# Nanobody swaps at the surface of a FecR domain protein

A tyrosine flanked by small polar side chains marks this site on the target, a FecR domain-containing protein from unclassified Acidobacteriota.

Target sequence: MTSIQPATVPSAAVLSTWQSHTWDNGISLTQVSALDRVFVRTRNSLYEIIVSSPASGDVLVRGGEFFPEFTSARVAGATLGGSFLKLRSIHVGFRLELSLGQSFVLTSPVERIDVATDVSVSG

Starting nanobody: QVQLQESGGGLVQAGGSLRLSCAASGGISGIQAMAWFRQAPGKAREFAAGIRLKTGYTDYEDSVKGRFTISRDNAKNTMYLQMNSLKPEDTAVYYCAASRTVSEDRDFRESGFSYWGKGTQVTVSS

Computed backbone of the complex, before any changes:
């Protein structure tokens, strides 16, 4: 299980701070395998994410008040709540945005990310 | 596109009541939250009341708590703000706002709303 810890987060999402941020305290879903489990602890909740399609960011998500059962969603990306979005990724210190058709869920800031590879299922 | 139309504003004496309406039309099926913001002369626009449409969760700015009630009629796609015990400091343009996003923080931050009405004037005379 891989844990990702906090780092420097911009105080505001403007073009200069967004472009200069190093993006090394998170994961891109394109870099994980299908059926990997990603546990995302936010200030207020814990989400279990099963990656259905790494390329598109399609997932099954359970947790928090929004997902009492595993629900199909897409990881839209990491954001500070404004117009800038780091696509298909989850980063400590940023909010996670999930899309559900025409609707969106925006988490509280992500505090911890744990990635578990499901070797026992594939083995 | 979501379109929002406010109505019900006007002039009222202190201690009186008004009911504001916000009719929503267009592609409204994905709207998750609605809110009222207000802007007094010379001041920044501020949150007044908000509602999450799925759960019915509501929240209010402290100065209106107990006097204002937000509600929604799902059959008419209309949100209401019942304003009682009005004070001169409630004088403002009141804006209806809507969002396709629900936030875990249970806040109604202005930046989280993508759709806005043109506002309706409420004037409370002393």

Nothing here was measured: the structures were predicted, and every outcome was inferred from them. Numbering runs sequentially along each chain, without an antibody scheme.

Initially, the binder's CDR3 paired with the backbone of target F104 and L106, while binder E104 hydrogen-bonded to that tyrosine, Y47, and to target T42, S45 and S108. Each variant was made from the best design so far, called the parent.

## T101I and D105F

Together, T101I and D105F were expected to reduce affinity sharply. In the parent, binder T101 rested against target F104, and binder D105 formed a hydrogen bond with target N44 and a salt bridge with R95. No reliable complex emerged, so neither hydrophobic swap could be singled out.

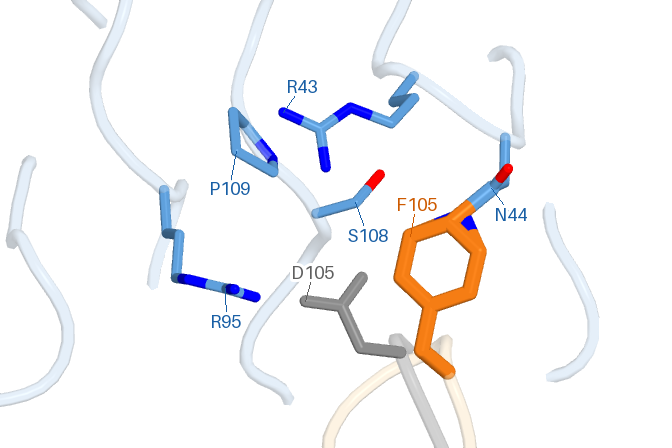
D105F beside target N44, R95 and S108, with the old side chain gray, the new one orange and target residues blue. Dashes in these pictures mark polar contacts in a single prediction; a bond that most other predictions lack is treated as absent in the text.

## K54R

The CDR2 swap K54R was expected to leave affinity about unchanged. Lysine had no consistent contact, and arginine only grazed target F66, apparently too little to matter. The parent stayed.

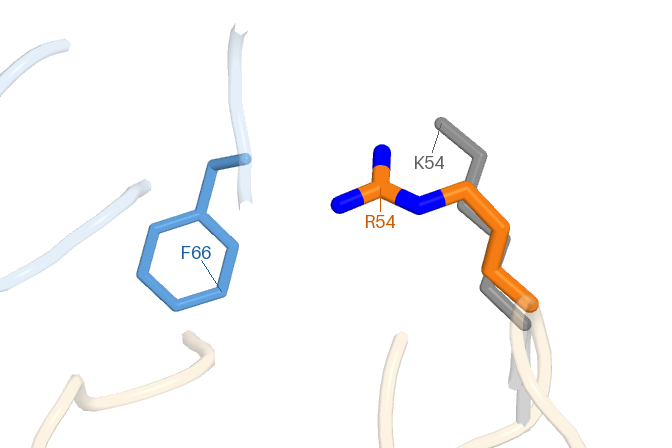
K54R beside target F66.

## R52Y and D105N

For R52Y with D105N, little change in affinity was expected, and neither was kept. The salt bridges to target E65 and R95 disappeared, leaving the tyrosine brushing target F66 and the asparagine against target S108. Binder S103 gained a hydrogen bond to target R95, which may have compensated.

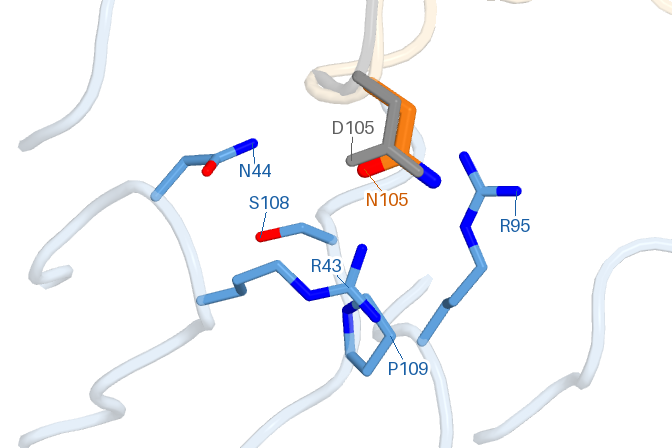
D105N near target N44, R95 and S108.

## G30Y and T101N

Combining G30Y in CDR1 with T101N in CDR3 was expected to reduce affinity. The tyrosine added packing against target Q102, and the asparagine hydrogen-bonded to the backbone of target F104. However, binder R100 lost its backbone pairing with F104, which may have outweighed those gains.

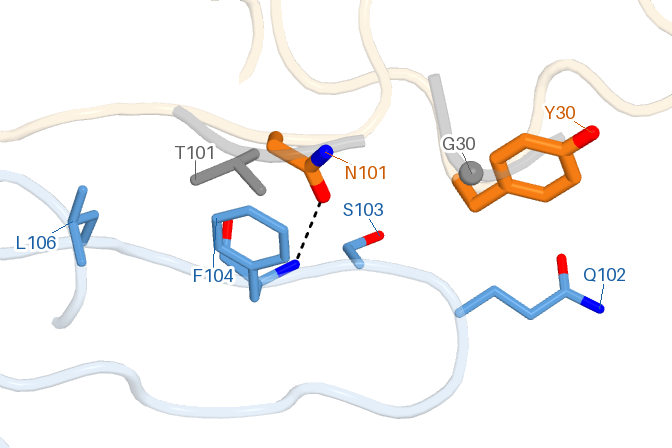
G30Y and T101N along target Q102, S103 and F104.

## T101N, V102T and E104Q

The swaps T101N, V102T and E104Q were expected to reduce affinity greatly. Binder V102 had packed against target F66 and V105, and binder E104 had filled the polar pocket around target Y47. The variant could not be placed reliably. Adding polarity at a hydrophobic contact and neutralizing a hydrogen-bond acceptor were both plausible costs.

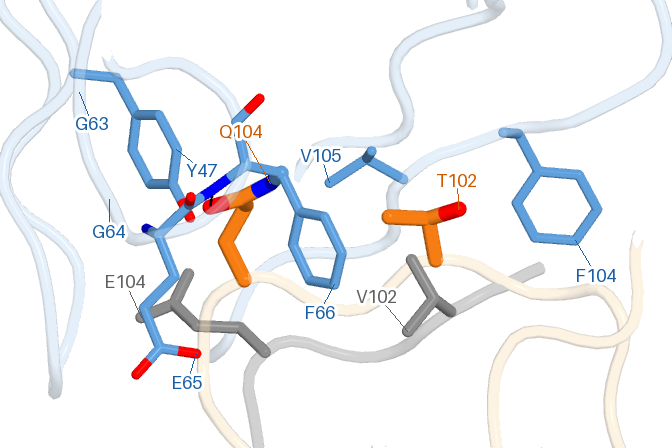
E104Q and V102T with target Y47, F66 and V105.

## T101D

T101D alone was expected to reduce affinity severely. Threonine had lain against the ring of target F104, whereas aspartate yielded no dependable binding geometry. A carboxylate is costly to strip of water, and an aromatic surface probably offered little in return.

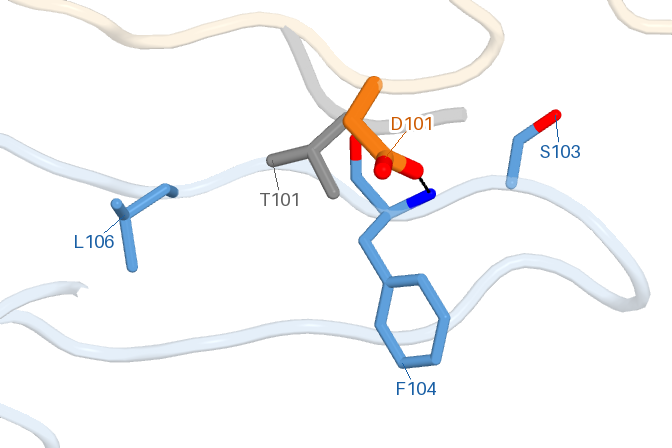
T101D near target F104 and L106.

## R100Y and D105W

A steep reduction in affinity was expected from R100Y with D105W. These aromatics replaced CDR3 side chains that had made polar contacts with target Q102, N44 and R95. The resulting complex was too uncertain to reveal what either ring did.

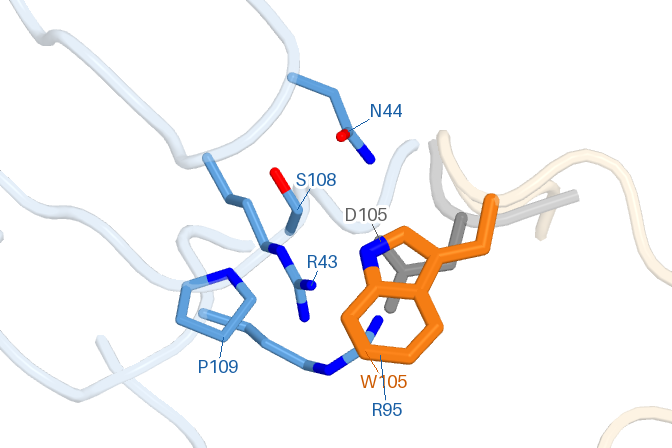
D105W near target R43, N44 and R95.

## R100F, T101L and E104S

With R100F, T101L and E104S, affinity was expected to fall far below the parent's. No trustworthy arrangement was found. Serine was probably too short to span the pocket formed by target T42, S45, Y47 and S108, although the swaps beside target Q102 and F104 may also have contributed.

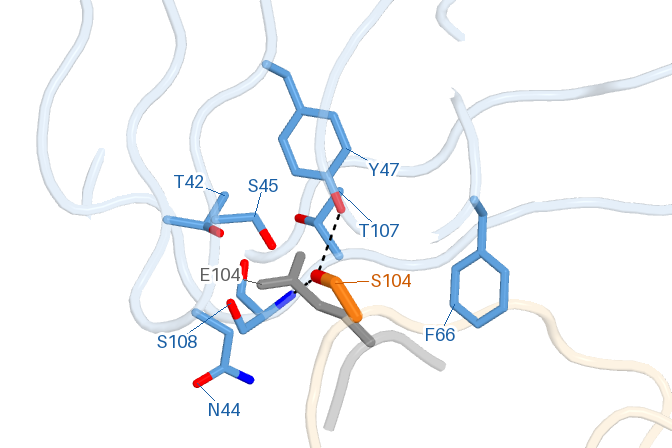
E104S among target T42, S45, Y47 and S108.

## D105S

D105S was expected to reduce affinity. Serine hydrogen-bonded to target R95 but gave up the salt bridge and the contacts with target N44 and S108. Lost charge was perhaps only part of the cost, since the earlier asparagine variant, which retained S108 packing, had held level.

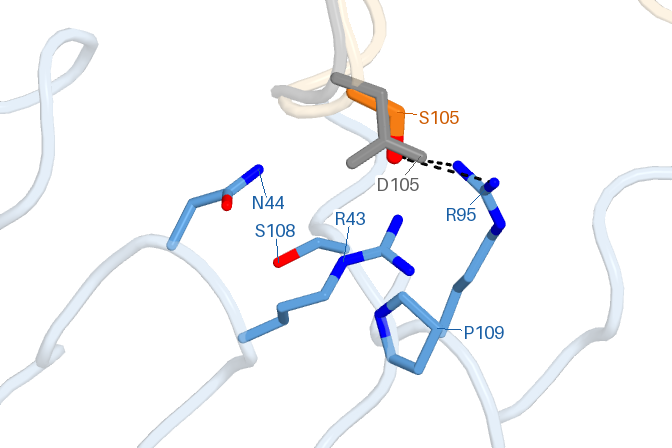
D105S beside target N44, R95 and S108.

## R100K

R100K was expected to make little difference to affinity and was not carried forward. Lysine lost the hydrogen bond to target Q102 but preserved backbone pairing with target F104, suggesting that the backbone contact mattered more.

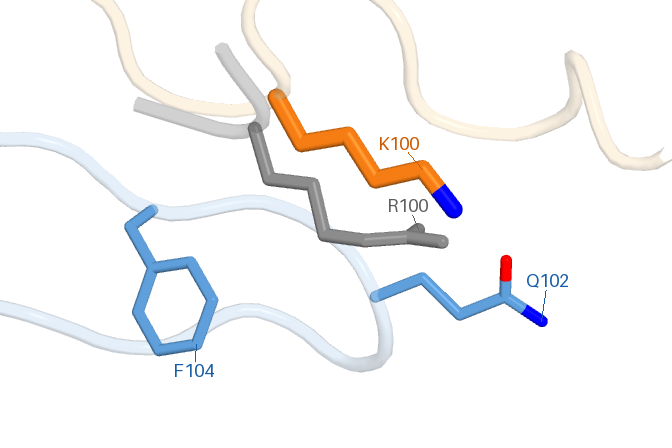
R100K beside target Q102 and F104.

## D105W

On its own, D105W was expected to reduce affinity. Tryptophan spread across target R43, N44, R95 and S108 without aspartate's polar bonds, and binder R100 lost its hydrogen bond to target Q102. Broader packing seemed a poor trade on this polar patch.

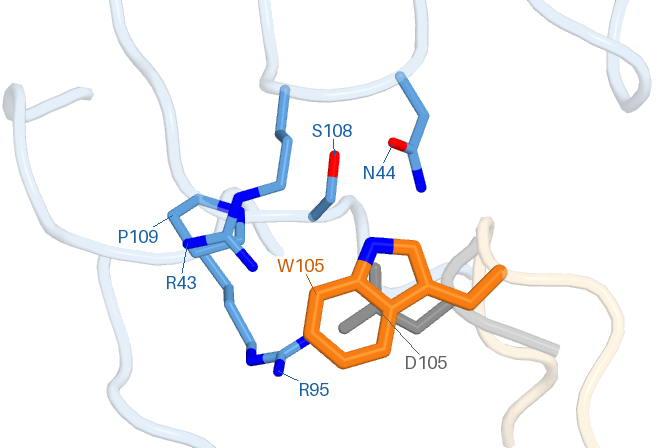
D105W with target R43, N44, R95 and S108.

## Q32L

The CDR1 swap Q32L was expected to enhance affinity, and this variant became the parent. Like glutamine, leucine lay against target S103. Elsewhere, binder T55 and R100 gained packing with target E65 and Q102, respectively, while binder E104 lost touch with target F66. Leucine may have been easier to bury than an unpaired amide.

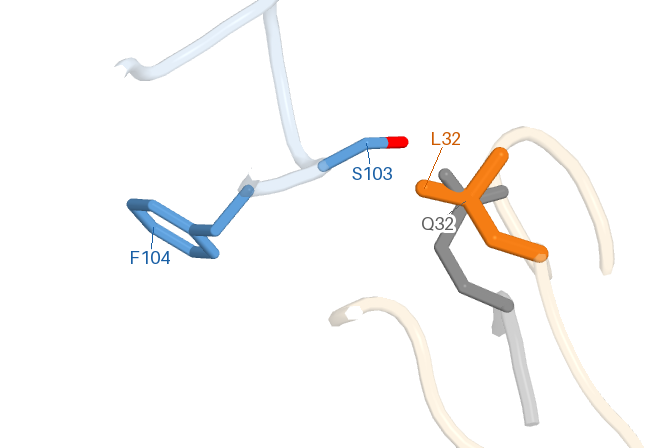
Q32L next to target S103 and F104.

## L32F

Enlarging that side chain with L32F was expected to reduce affinity. Phenylalanine retained contact with target S103 and also reached F104, so the contacts did not explain the decline.

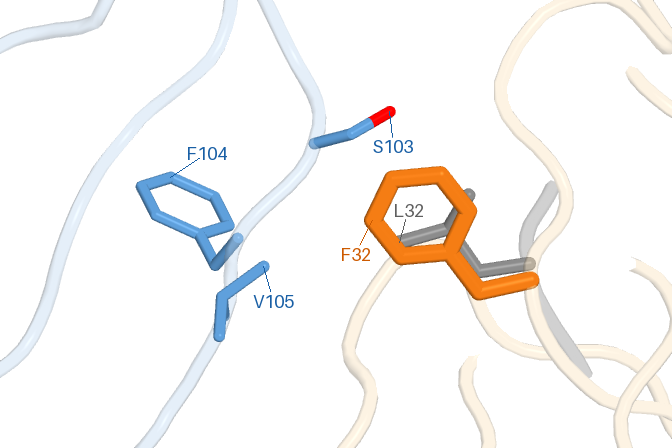
L32F beside target S103, F104 and V105.

## G30N and L32R

Reduced affinity was expected for G30N with L32R. Asparagine added packing against target Q102, and arginine added a hydrogen bond to target S103. Burying a charge or losing glycine's flexibility might have offset these gains, but the effects were not separated.

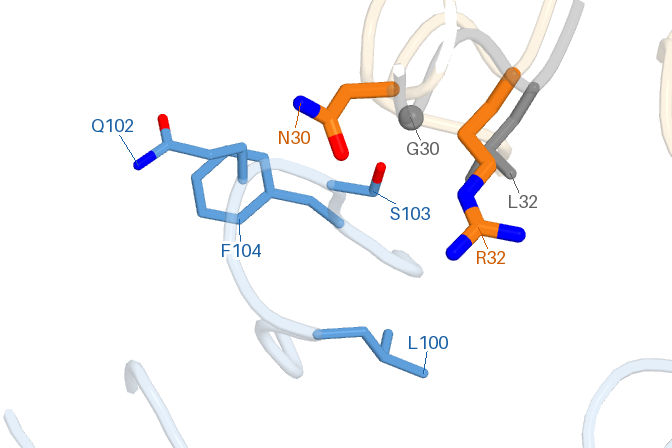
L32R and G30N near target Q102 and S103.

## T101V, E104V and D105G

T101V, E104V and D105G together were expected to reduce affinity drastically. They removed the carboxylates that had engaged the target's Y47 pocket and R95, and no credible complex remained. Valine's side chain cannot hydrogen-bond, making the pocket a likely, though unisolated, source of the loss.

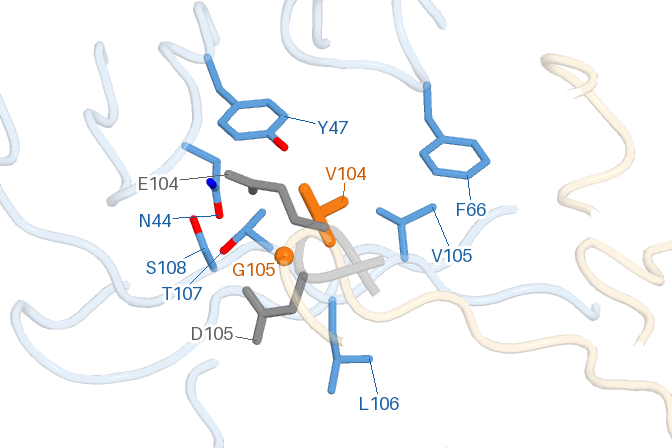
E104V and D105G with target N44, Y47 and S108.

## K54R and V102F

Pairing K54R with V102F was expected to enhance affinity, and both entered the parent. Phenylalanine preserved valine's backbone pairing and its packing against target F66 and V105, while also reaching E65. Binder R54 and L32 now packed against target F66 too. Because K54R had been neutral in an earlier parent, the ring probably contributed, alone or with the arginine.

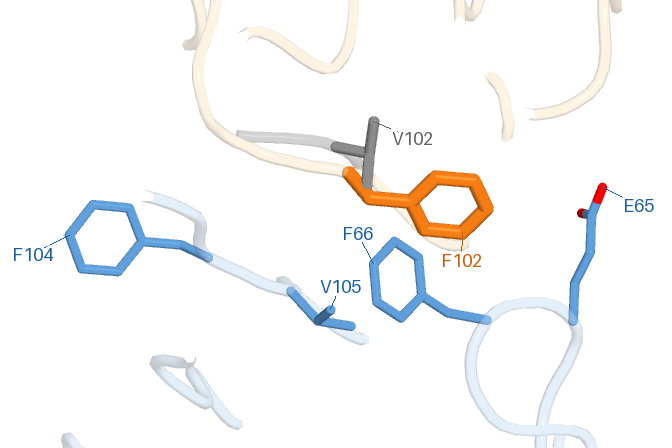
V102F beside target E65, F66 and V105.

## F102W

Affinity was expected to hold steady with F102W, so the parent stayed. Tryptophan met the same target residues, E65, F66 and V105, and maintained the backbone pairing. The larger ring evidently fitted without finding new partners.

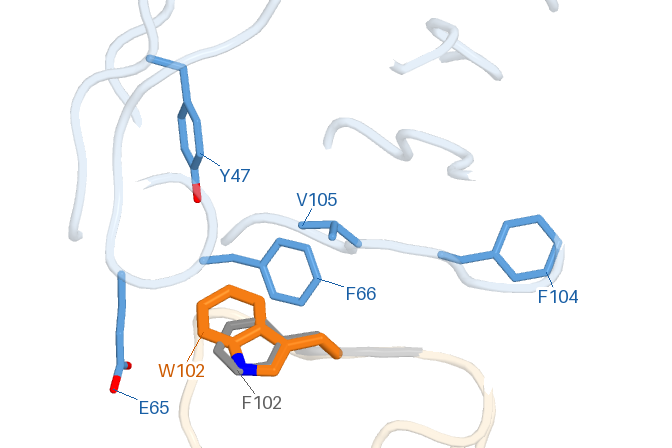
F102W among target Y47, E65, F66 and V105.

## R52K, F102W and R106P

The combination of R52K, F102W and R106P was expected to enhance affinity, and all were kept. Tryptophan preserved phenylalanine's contacts, while lysine gave up the salt bridge to target E65, against which binder T55 now packed. Proline traded a faint contact with target E65 for one with N44. These contacts did not explain the gain. As F102W alone had been neutral, the other swaps probably mattered, perhaps through proline stiffening CDR3.

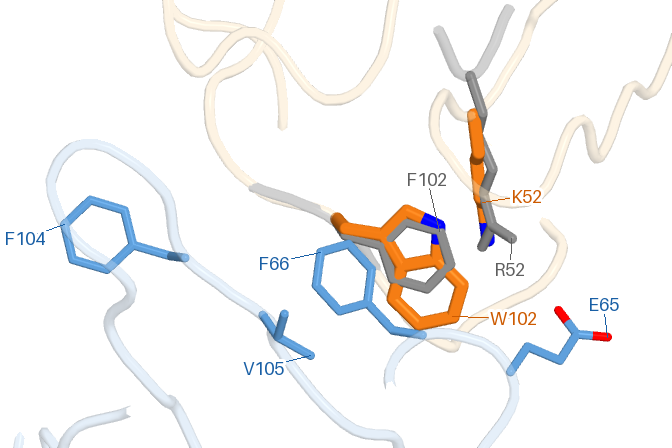
F102W and R52K near target E65, F66 and V105.

## The final design

The best design carried Q32L, R52K, K54R, V102W and R106P. Together these swaps were expected to enhance affinity greatly over the start, and the interface was predicted with confidence.

Final sequence: QVQLQESGGGLVQAGGSLRLSCAASGGISGILAMAWFRQAPGKAREFAAGIKLRTGYTDYEDSVKGRFTISRDNAKNTMYLQMNSLKPEDTAVYYCAASRTWSEDPDFRESGFSYWGKGTQVTVSS

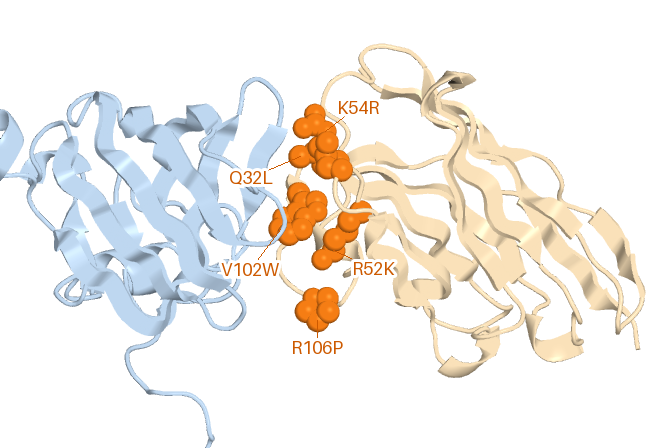
The whole final complex, with the target pale blue, the binder pale orange and side chains that differ from the start as orange spheres.

## What this target wants

The predictions favored a CDR3 that paired with the backbone of target F104 and L106 and placed binder E104 among target T42, S45, Y47 and S108. Every variant replacing that glutamate fared far worse, although each also carried other swaps.

Around this anchor, the favored binder had an aromatic residue at 102 against target F66 and V105, leucine at 32 beside target S103, threonine at 101 against target F104, and aspartate at 105 facing target R95. Binder position 100 accepted arginine or lysine, and salt bridges to target E65 appeared dispensable.

The predictions argued against aspartate at binder position 101, serine or tryptophan at 105, and phenylalanine at 32. Less directly, they favored leaving binder G30 alone. Extra contacts by themselves were an unreliable guide to predicted affinity.